# Designing a minibinder against a DUF2292 protein

The target is a DUF2292 domain-containing protein from Pectinatus.

Target sequence: MVNGKNAAALSKINSSAMKIIKKLLREVFHGEITLIVQNSCLIQVERNEKIRLADIAKYDQYAAKAALIDYAPVCRKIQQEFSDLEYGNIVVIIKSGRVVQVERTEKHRFQGFTGMDGEGI

Starting binder sequence: PLILEISEELAEILERFFREKGIRQIGEENGIKIYEVPDELLDETLDAIIRSFEEMDKKGKHDRNFKFRFPN

The predicted pose of the binder on its target:
């Protein structure tokens, strides 16, 4: 019998979104994957990048090297950053086919604060 | 289903793919075309988008931007 009020409401990224993320991790040479989070829900996945002509010739070389990368640790990090994010973004930065940074931006809602009780009754 | 948002140029390159797969345009706003993608077509649609980047490169267009939204 589950009575826990302390069971954290940890959100998981749905399978379709994770599929998109995994595909982009394997295919993106330079760019960003942005996850938009509202109400603890992943509402949007974006790919943001402009490819310079000088980089196009490098894609075949780095694609082979990128295919050897184990992205499981990155996927776990993304899931961790998502699990307790209510509002904000997660940005995965990819350079030369490798994830070099995972950034998390939280938006804090201040319109609900009215002193010590917030809006709460 | 998922909501895919892409530029007019990318949409033009993908027009045949969308027609052949029955992927419907459901909107358009400010030069962005909006499609409803059935979940079972996600893998094929992702592959088509990535393949279309070669066509974009040939036209001197190197923006590889797109968005997927999750409506529910």
């Amino acid at each position: 019998m589950v009575n826990g009020k302390n069971a954290a409401a940890l959100s998981k990224i749905n399978s379709s979104a994770m599929k998109i993320i995994k595909k982009l991790l394997r295919e993106v040479f330079h760019g960003e994957i942005t996850l938009i989070v509202q109400n603890s829900c992943l509402i949007q996945v974006e790919r943001n990048e402009k490819i310079r002509l000088a980089d196009i010739a490098k894609y075949d070389q780095y694609a082979a090297k990128a295919a050897l990368i184990d992205y499981a640790p990155v996927c776990r990090k993304i899931q961790q950053e998502f699990s307790d994010l209510e509002y904000g973004n997660i940005v995965v930065i990819i350079k030369s086919g490798r994830v070099v940074q995972v950034e998390r931006t939280e938006k804090h809602r201040f319109q609900g604060f009215t002193g010590m009780d917030g809006e709460g009754i | 289903p998922l909501i895919l948002e892409i530029s007019e140029e990318l949409a033009e390159i993908l027009e045949r793919f969308f027609r052949e797969k029955g992927i419907r345009q459901i909107g358009e706003e400010n030069g962005i075309k909006i499609y409803e993608v059935p979940d079972e077509l996600l893998d094929e649609t992702l592959d088509a988008i990535i393949r279309s980047f070669e066509e974009m490169d040939k036209k001197g267009k190197h923006d590889r931007n797109f968005k997927f939204r999750f409506p529910n």

All structures and binding outcomes here are computed predictions, not measurements.

1. What happens when the binder's loop residue His62, which rests against target Ile51, changes to Gly? Result: predicted binding stays about the same, so the starting design remains the incumbent, the best design so far and the base for the next variant. Gly62 makes no lasting contact with the target, which suggests that the histidine ring contributes little.

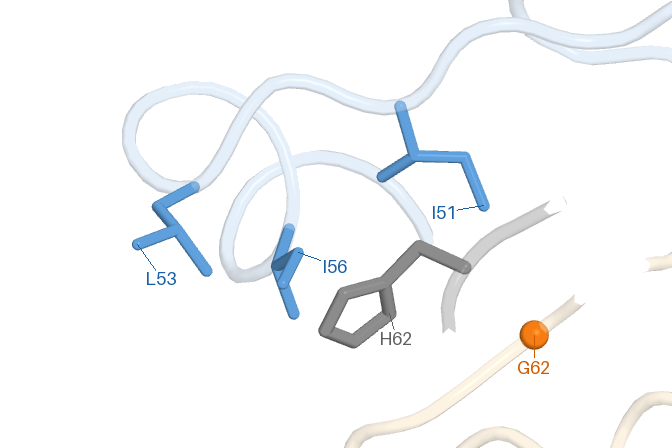
Binder His62 to Gly, with the old side chain in gray, the new residue in orange, and target Ile51, Leu53 and Ile56 in blue. Dashes in these pictures mark polar contacts in a single prediction; the text follows the consensus of the predictions, so the two can differ.

2. Binder Arg64, in the same loop, touches target Arg47 and makes a backbone hydrogen bond to it, bringing like charges close together. How does Arg64 to Leu fare? Result: the change is expected to hurt, and Arg64 stays. Leucine keeps the hydrogen bond and leans on target Leu53 instead. Any relief from repulsion seems to be outweighed by losing arginine's long, polar side chain.

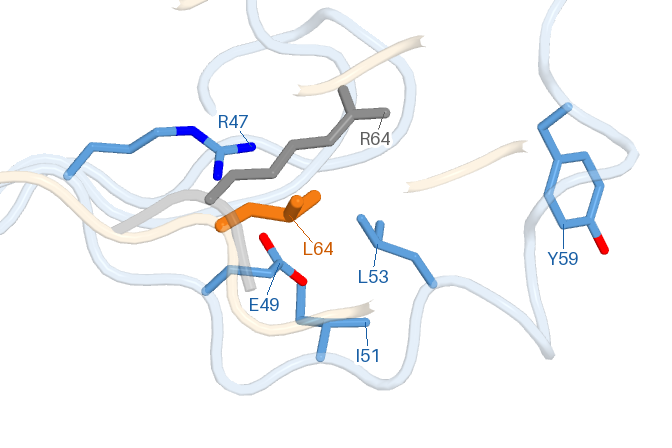
Binder Arg64 to Leu, with target Arg47, Glu49, Ile51, Leu53 and Tyr59.

3. Asp57, on the binder's second helix, has no steady partner on the target. What does Asp57 to Leu do? Result: it is expected to help, and this variant becomes the incumbent. Leu57 meets target Tyr59, whose ring probably suits a hydrocarbon better than a carboxylate. Elsewhere, binder Phe53 reaches target Glu27, and binder Arg64 trades its packing against target Arg47 for a salt bridge with target Glu49.

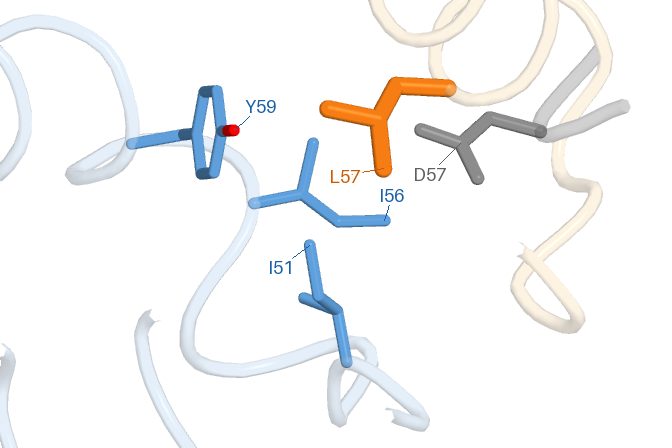
Binder Asp57 to Leu, with target Ile51, Ile56 and Tyr59.

4. Binder Phe70 sits on a strand, nestled among target Ala17, Ile20, Leu42, Ile43, Gln44 and Val45, with its backbone bonded to that of Ile43. What follows from changing Phe70 to Asp? Result: this is expected to hurt greatly, and the incumbent stands. The binder can no longer be placed reliably on the target. A likely cause is the cost of putting a small, charged group in a mostly hydrophobic pocket.

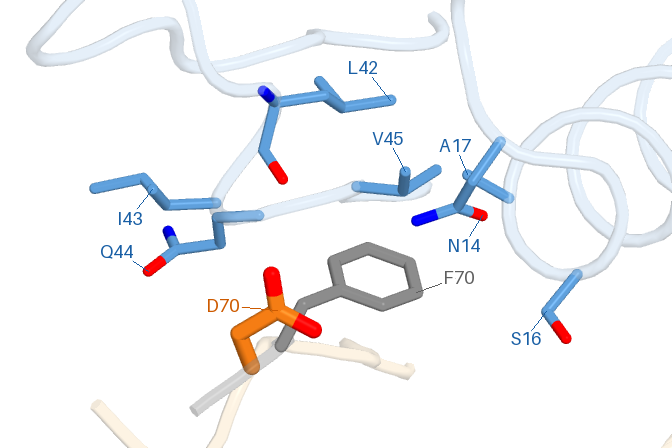
Binder Phe70 to Asp, with target residues including Ala17, Leu42, Ile43 and Val45.

5. On the same strand, binder Phe66 lies against target Leu24 and Arg47 and pairs with the backbone of Arg47. What about Phe66 to Gln? Result: the change is expected to hurt, so Phe66 is kept. Glutamine preserves the backbone pairing but loses the packing. The binder's loop gains hydrogen bonds to target Glu27, Glu49 and Ile51, yet these apparently cannot make up for the ring's nonpolar surface.

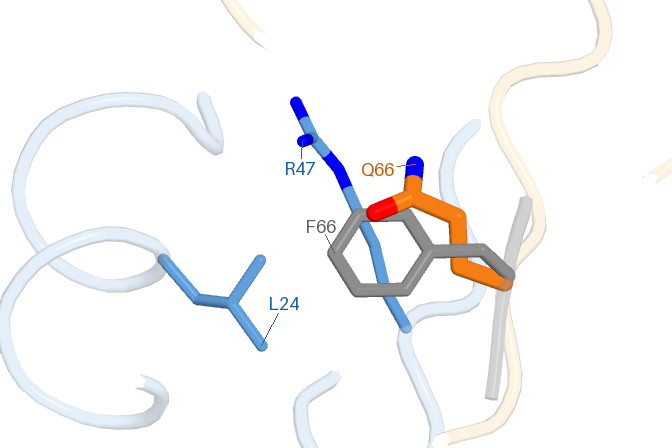
Binder Phe66 to Gln, with target Leu24 and Arg47.

6. Binder Leu57 touches target Tyr59. Does changing Leu57 to Ile, its isomer, matter? Result: it is expected to help, and the incumbent now carries Ile57. The contact shifts from target Tyr59 to target Ile56. Isoleucine is similarly hydrophobic but branches closer to the backbone, so the gain plausibly comes from a shape that fits this patch better.

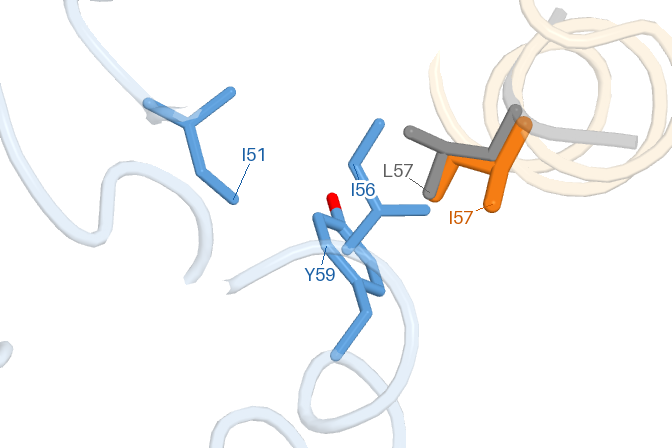
Binder Leu57 to Ile, with target Ile51, Ile56 and Tyr59.

7. Binder Arg64 bonds to target Arg47 and Glu49, Phe66 covers target Leu24 and Arg47, and Phe70 fills the pocket around target Ile20 and Val45. What if Arg64 to Lys, Phe66 to Trp and Phe70 to Leu come together? Result: the combination is expected to hurt severely and is dropped. No trustworthy bound arrangement emerges. Each change keeps its broad chemical class, so size and shape may matter, though no single change can be blamed.

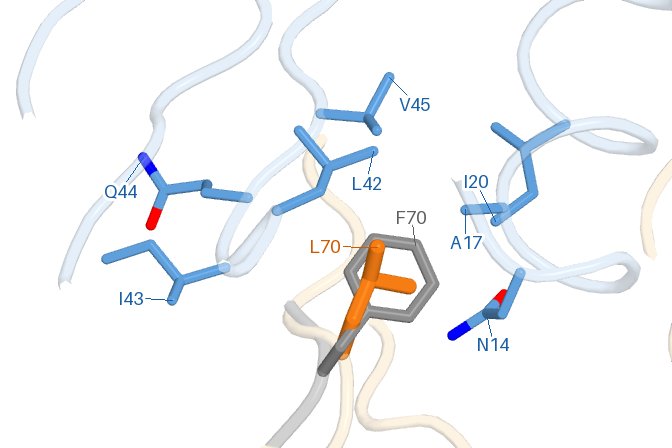
Binder Phe70 to Leu, with target residues including Ala17, Ile20, Leu42 and Val45.

8. Phe53, on the binder's second helix, now contacts target Glu27 and Arg47. How does Phe53 to Leu compare? Result: it is expected to make little difference, and the incumbent keeps Phe53. Leucine touches the same residues, while binder His62 loses contact with target Leu53. A nonpolar side chain against the carbon stems of these charged residues seems sufficient, with or without a ring.

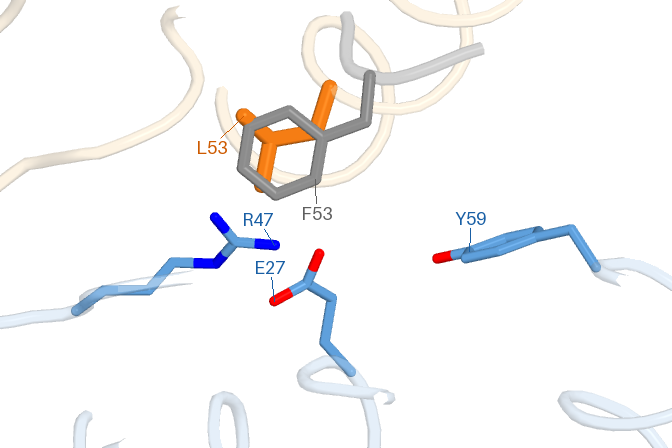
Binder Phe53 to Leu, with target Glu27, Arg47 and Tyr59.

9. Binder Asp43 forms a salt bridge with target Lys19, Ile57 touches target Ile56, and Phe66 meets target Leu24 and Arg47. What comes of Asp43 to Arg, Ile57 to Arg and Phe66 to Met? Result: together they are expected to hurt badly, leaving the incumbent in place. The modelled complex is too uncertain to show contacts. Repulsion from Lys19, a charge on a hydrophobic patch and the missing ring are all possible causes that this variant cannot separate.

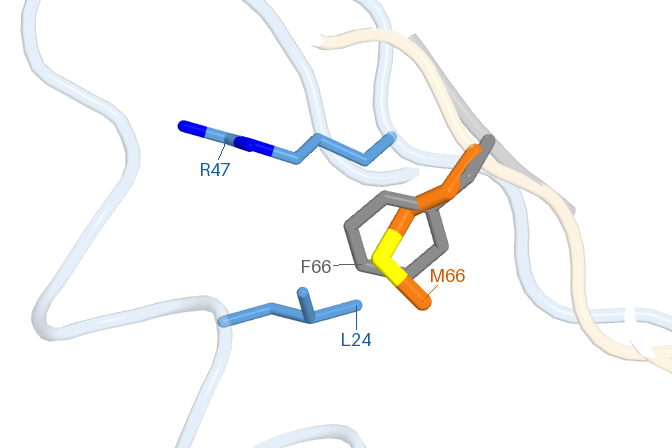
Binder Phe66 to Met, with target Leu24 and Arg47.

10. Binder Phe70 lies between the target's helix, at Ala17 and Ile20, and its strand, from Leu42 to Val45. What is the effect of Phe70 to Gln, which is polar but uncharged? Result: it is expected to hurt greatly, and Phe70 remains. As with aspartate, no dependable placement is found. Charge alone therefore seems not to be the problem, and the pocket probably needs nonpolar bulk.

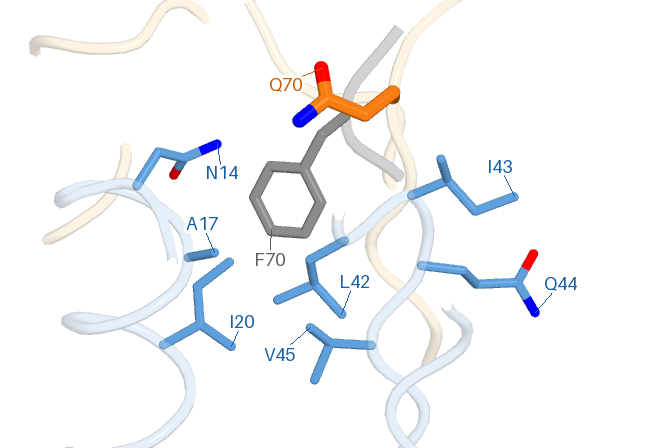
Binder Phe70 to Gln, with target residues including Ala17, Ile20, Leu42 and Val45.

11. Binder Glu28 has no steady target contact, Ile50 rests against target Lys23 and Glu27, and His62 now touches target Leu53. How do Glu28 to Ser, Ile50 to Gln and His62 to Gly fare together? Result: they are expected to help, and all three enter the incumbent. Ser28, on a strand, still has no partner. From the helix, Gln50 keeps touching Glu27 and hydrogen-bonds to target Arg47 and Tyr59, while Gly62 pairs with the backbone of target Ile51. Binder Ile57 also reaches target Leu53, and binder Asp63 forms a salt bridge with target Lys50. Binder Arg64 swaps its salt bridge to target Glu49 for backbone pairing, and binder Asn65 loses some packing. An amide among polar neighbors and a more flexible loop could both contribute. Gly62 alone was neutral in the starting design, but that does not settle the credit here.

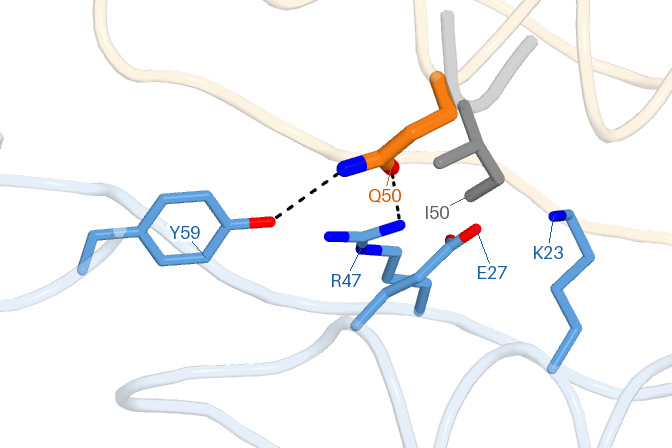
Binder Ile50 to Gln, with target Lys23, Glu27, Arg47 and Tyr59.

12. Along the binder's helix, Leu42 touches target Ser16, Lys19 and Ile20, Asp43 pairs with target Lys19, and Gln50 bonds to target Arg47 and Tyr59. What happens with Leu42 to Phe, Asp43 to Ser and Gln50 to Arg? Result: this set is expected to hurt severely and is not kept. The binder's position becomes uncertain. Crowding at position 42, a lost salt bridge or a positive charge near Arg47 might each play a part.

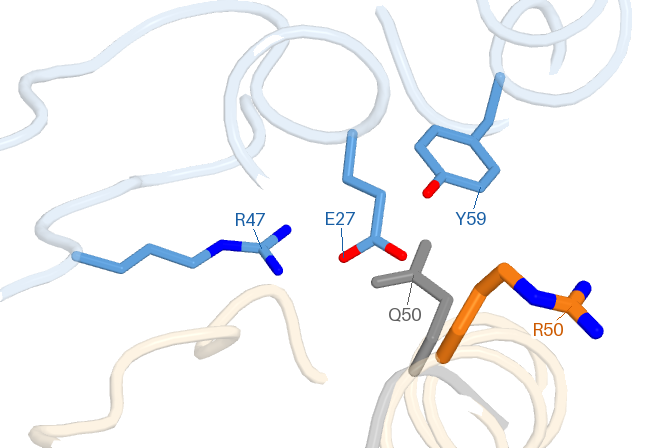
Binder Gln50 to Arg, with target Glu27, Arg47 and Tyr59.

13. Binder Asp43 both touches target Lys19 and pairs with its charge. What does Asp43 to Tyr do on its own? Result: the incumbent holds, as the change is expected to hurt greatly. Tyrosine finds no stable partner. Farther away, binder Glu54 and Arg64 gain contacts, but Ile57 loses target Leu53 and Asp63 loses target Lys50. The salt bridge to Lys19 may help seat the whole binder, although tyrosine's bulk could also be responsible.

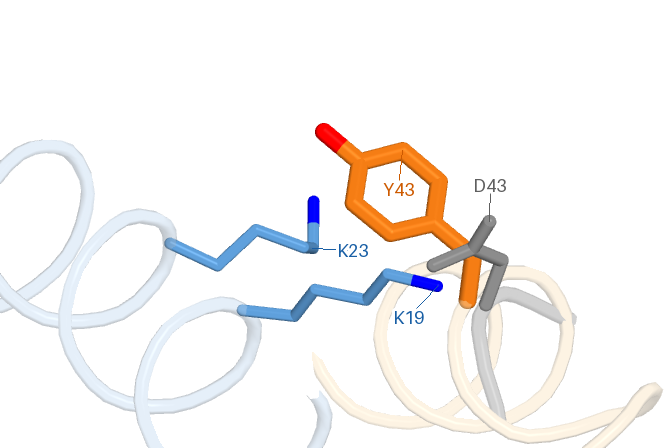
Binder Asp43 to Tyr, with target Lys19 and Lys23.

14. In the incumbent, binder Phe53 lies against target Arg47. How does Phe53 to Gln turn out? Result: it is expected to hurt badly, and Phe53 stays. Glutamine hydrogen-bonds to Arg47 and binder Arg64 gains contacts, while binder Gln50 loses its bond to target Tyr59 and Ile57 parts from target Leu53. Since leucine was tolerated earlier, this position seems to need nonpolar packing more than a hydrogen bond.

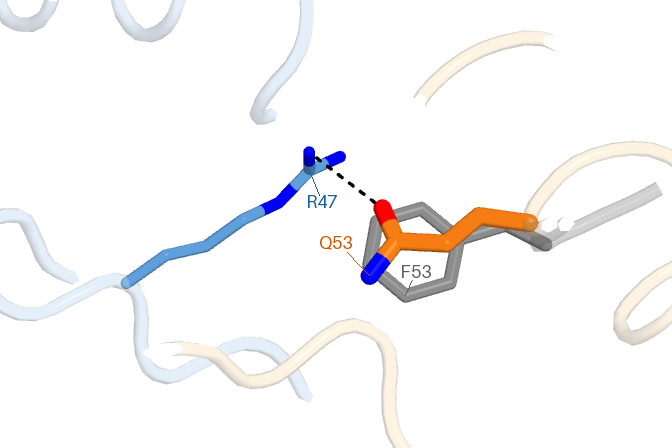
Binder Phe53 to Gln, with target Arg47.

15. Binder Gly62 meets target Ile51 through a hydrogen bond between their backbones. What about Gly62 to Asp? Result: it is expected neither to help nor to hurt appreciably, so Gly62 is retained. Aspartate keeps the bond and touches target Lys50, suggesting that this backbone pairing does not require glycine. The shifts elsewhere largely repeat those seen with Phe53 to Gln, so they alone do not explain that variant's large loss.

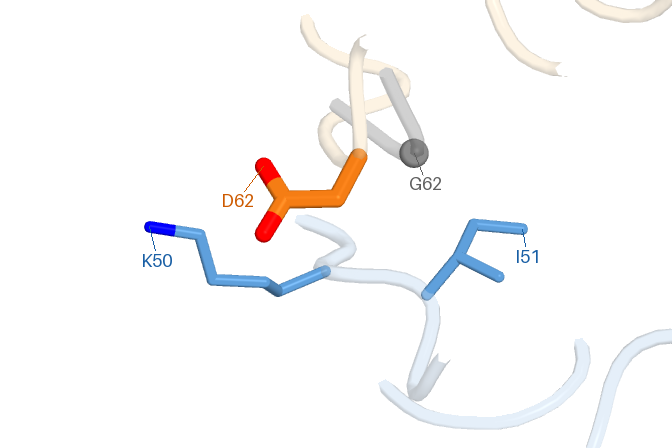
Binder Gly62 to Asp, with target Lys50 and Ile51.

16. Binder Gln50 bonds to target Arg47 and Tyr59, Asp63 pairs with target Lys50, and Phe70 occupies its hydrophobic pocket. What follows from Gln50 to Trp, Asp63 to Ser and Phe70 to Ile? Result: the trio is expected to hurt greatly and is set aside. Trp50 lies against target Lys23, Leu24 and Glu27 without glutamine's hydrogen bonds, and Ser63 only grazes target Glu49. Ile70 keeps its backbone pairing but no longer reaches target Ile20, Gln44 or Val45. Binder Gly62 also loses its bond to target Ile51. Lost polar bonds and an underfilled pocket may both matter, in unknown shares.

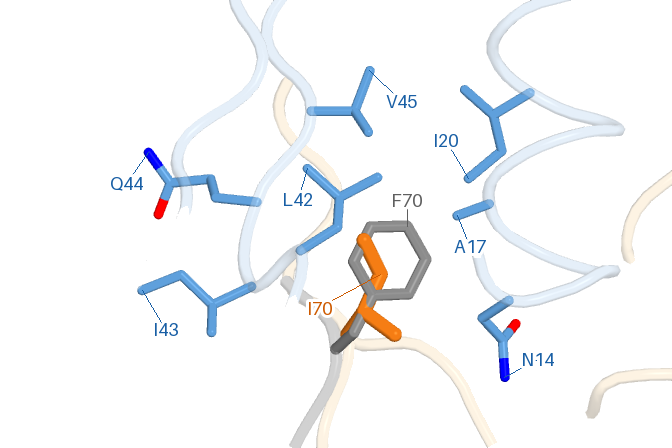
Binder Phe70 to Ile, with target residues including Ala17, Ile20, Leu42, Ile43 and Val45.

The best design overall is variant 11, which is predicted to bind far better than the start and has a confidently modelled interface. It carries Glu28 to Ser, Ile50 to Gln, Asp57 to Ile (by way of Leu) and His62 to Gly.

Final binder sequence: PLILEISEELAEILERFFREKGIRQIGSENGIKIYEVPDELLDETLDAIQRSFEEMIKKGKGDRNFKFRFPN

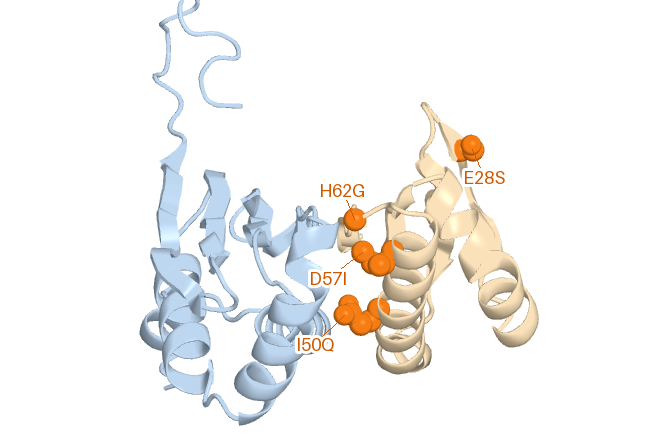
The final complex, with the target in pale blue, the binder in pale orange, and side chains that differ from the start as orange spheres.

The predictions favor a binder that pairs a strand with the target's strand from Ile43 to Arg47 and lays a helix alongside. On the binder's strand, they favor phenylalanine at 70, filling the hydrophobic pocket, and at 66, covering target Leu24. On its helix, they favor aspartate at 43 opposite target Lys19, a nonpolar residue such as phenylalanine or leucine at 53, and a branched hydrophobe at 57, with isoleucine ahead of leucine. Glutamine at 50 appears to suit target Arg47 and Tyr59, though its benefit is seen only alongside other changes. In the loop, arginine is preferred to leucine at 64, while 62 is tolerant. Binder Leu42, Leu46 and Phe68 surround target Ile20, and binder Asp47 and Asp63 pair with target lysines, but none of these is tested alone.

The changes to avoid, by these predictions, are polar side chains at binder positions 53, 66 and 70, and giving up the acid at 43. Changing several core contacts at once is also risky, even when each replacement looks chemically similar.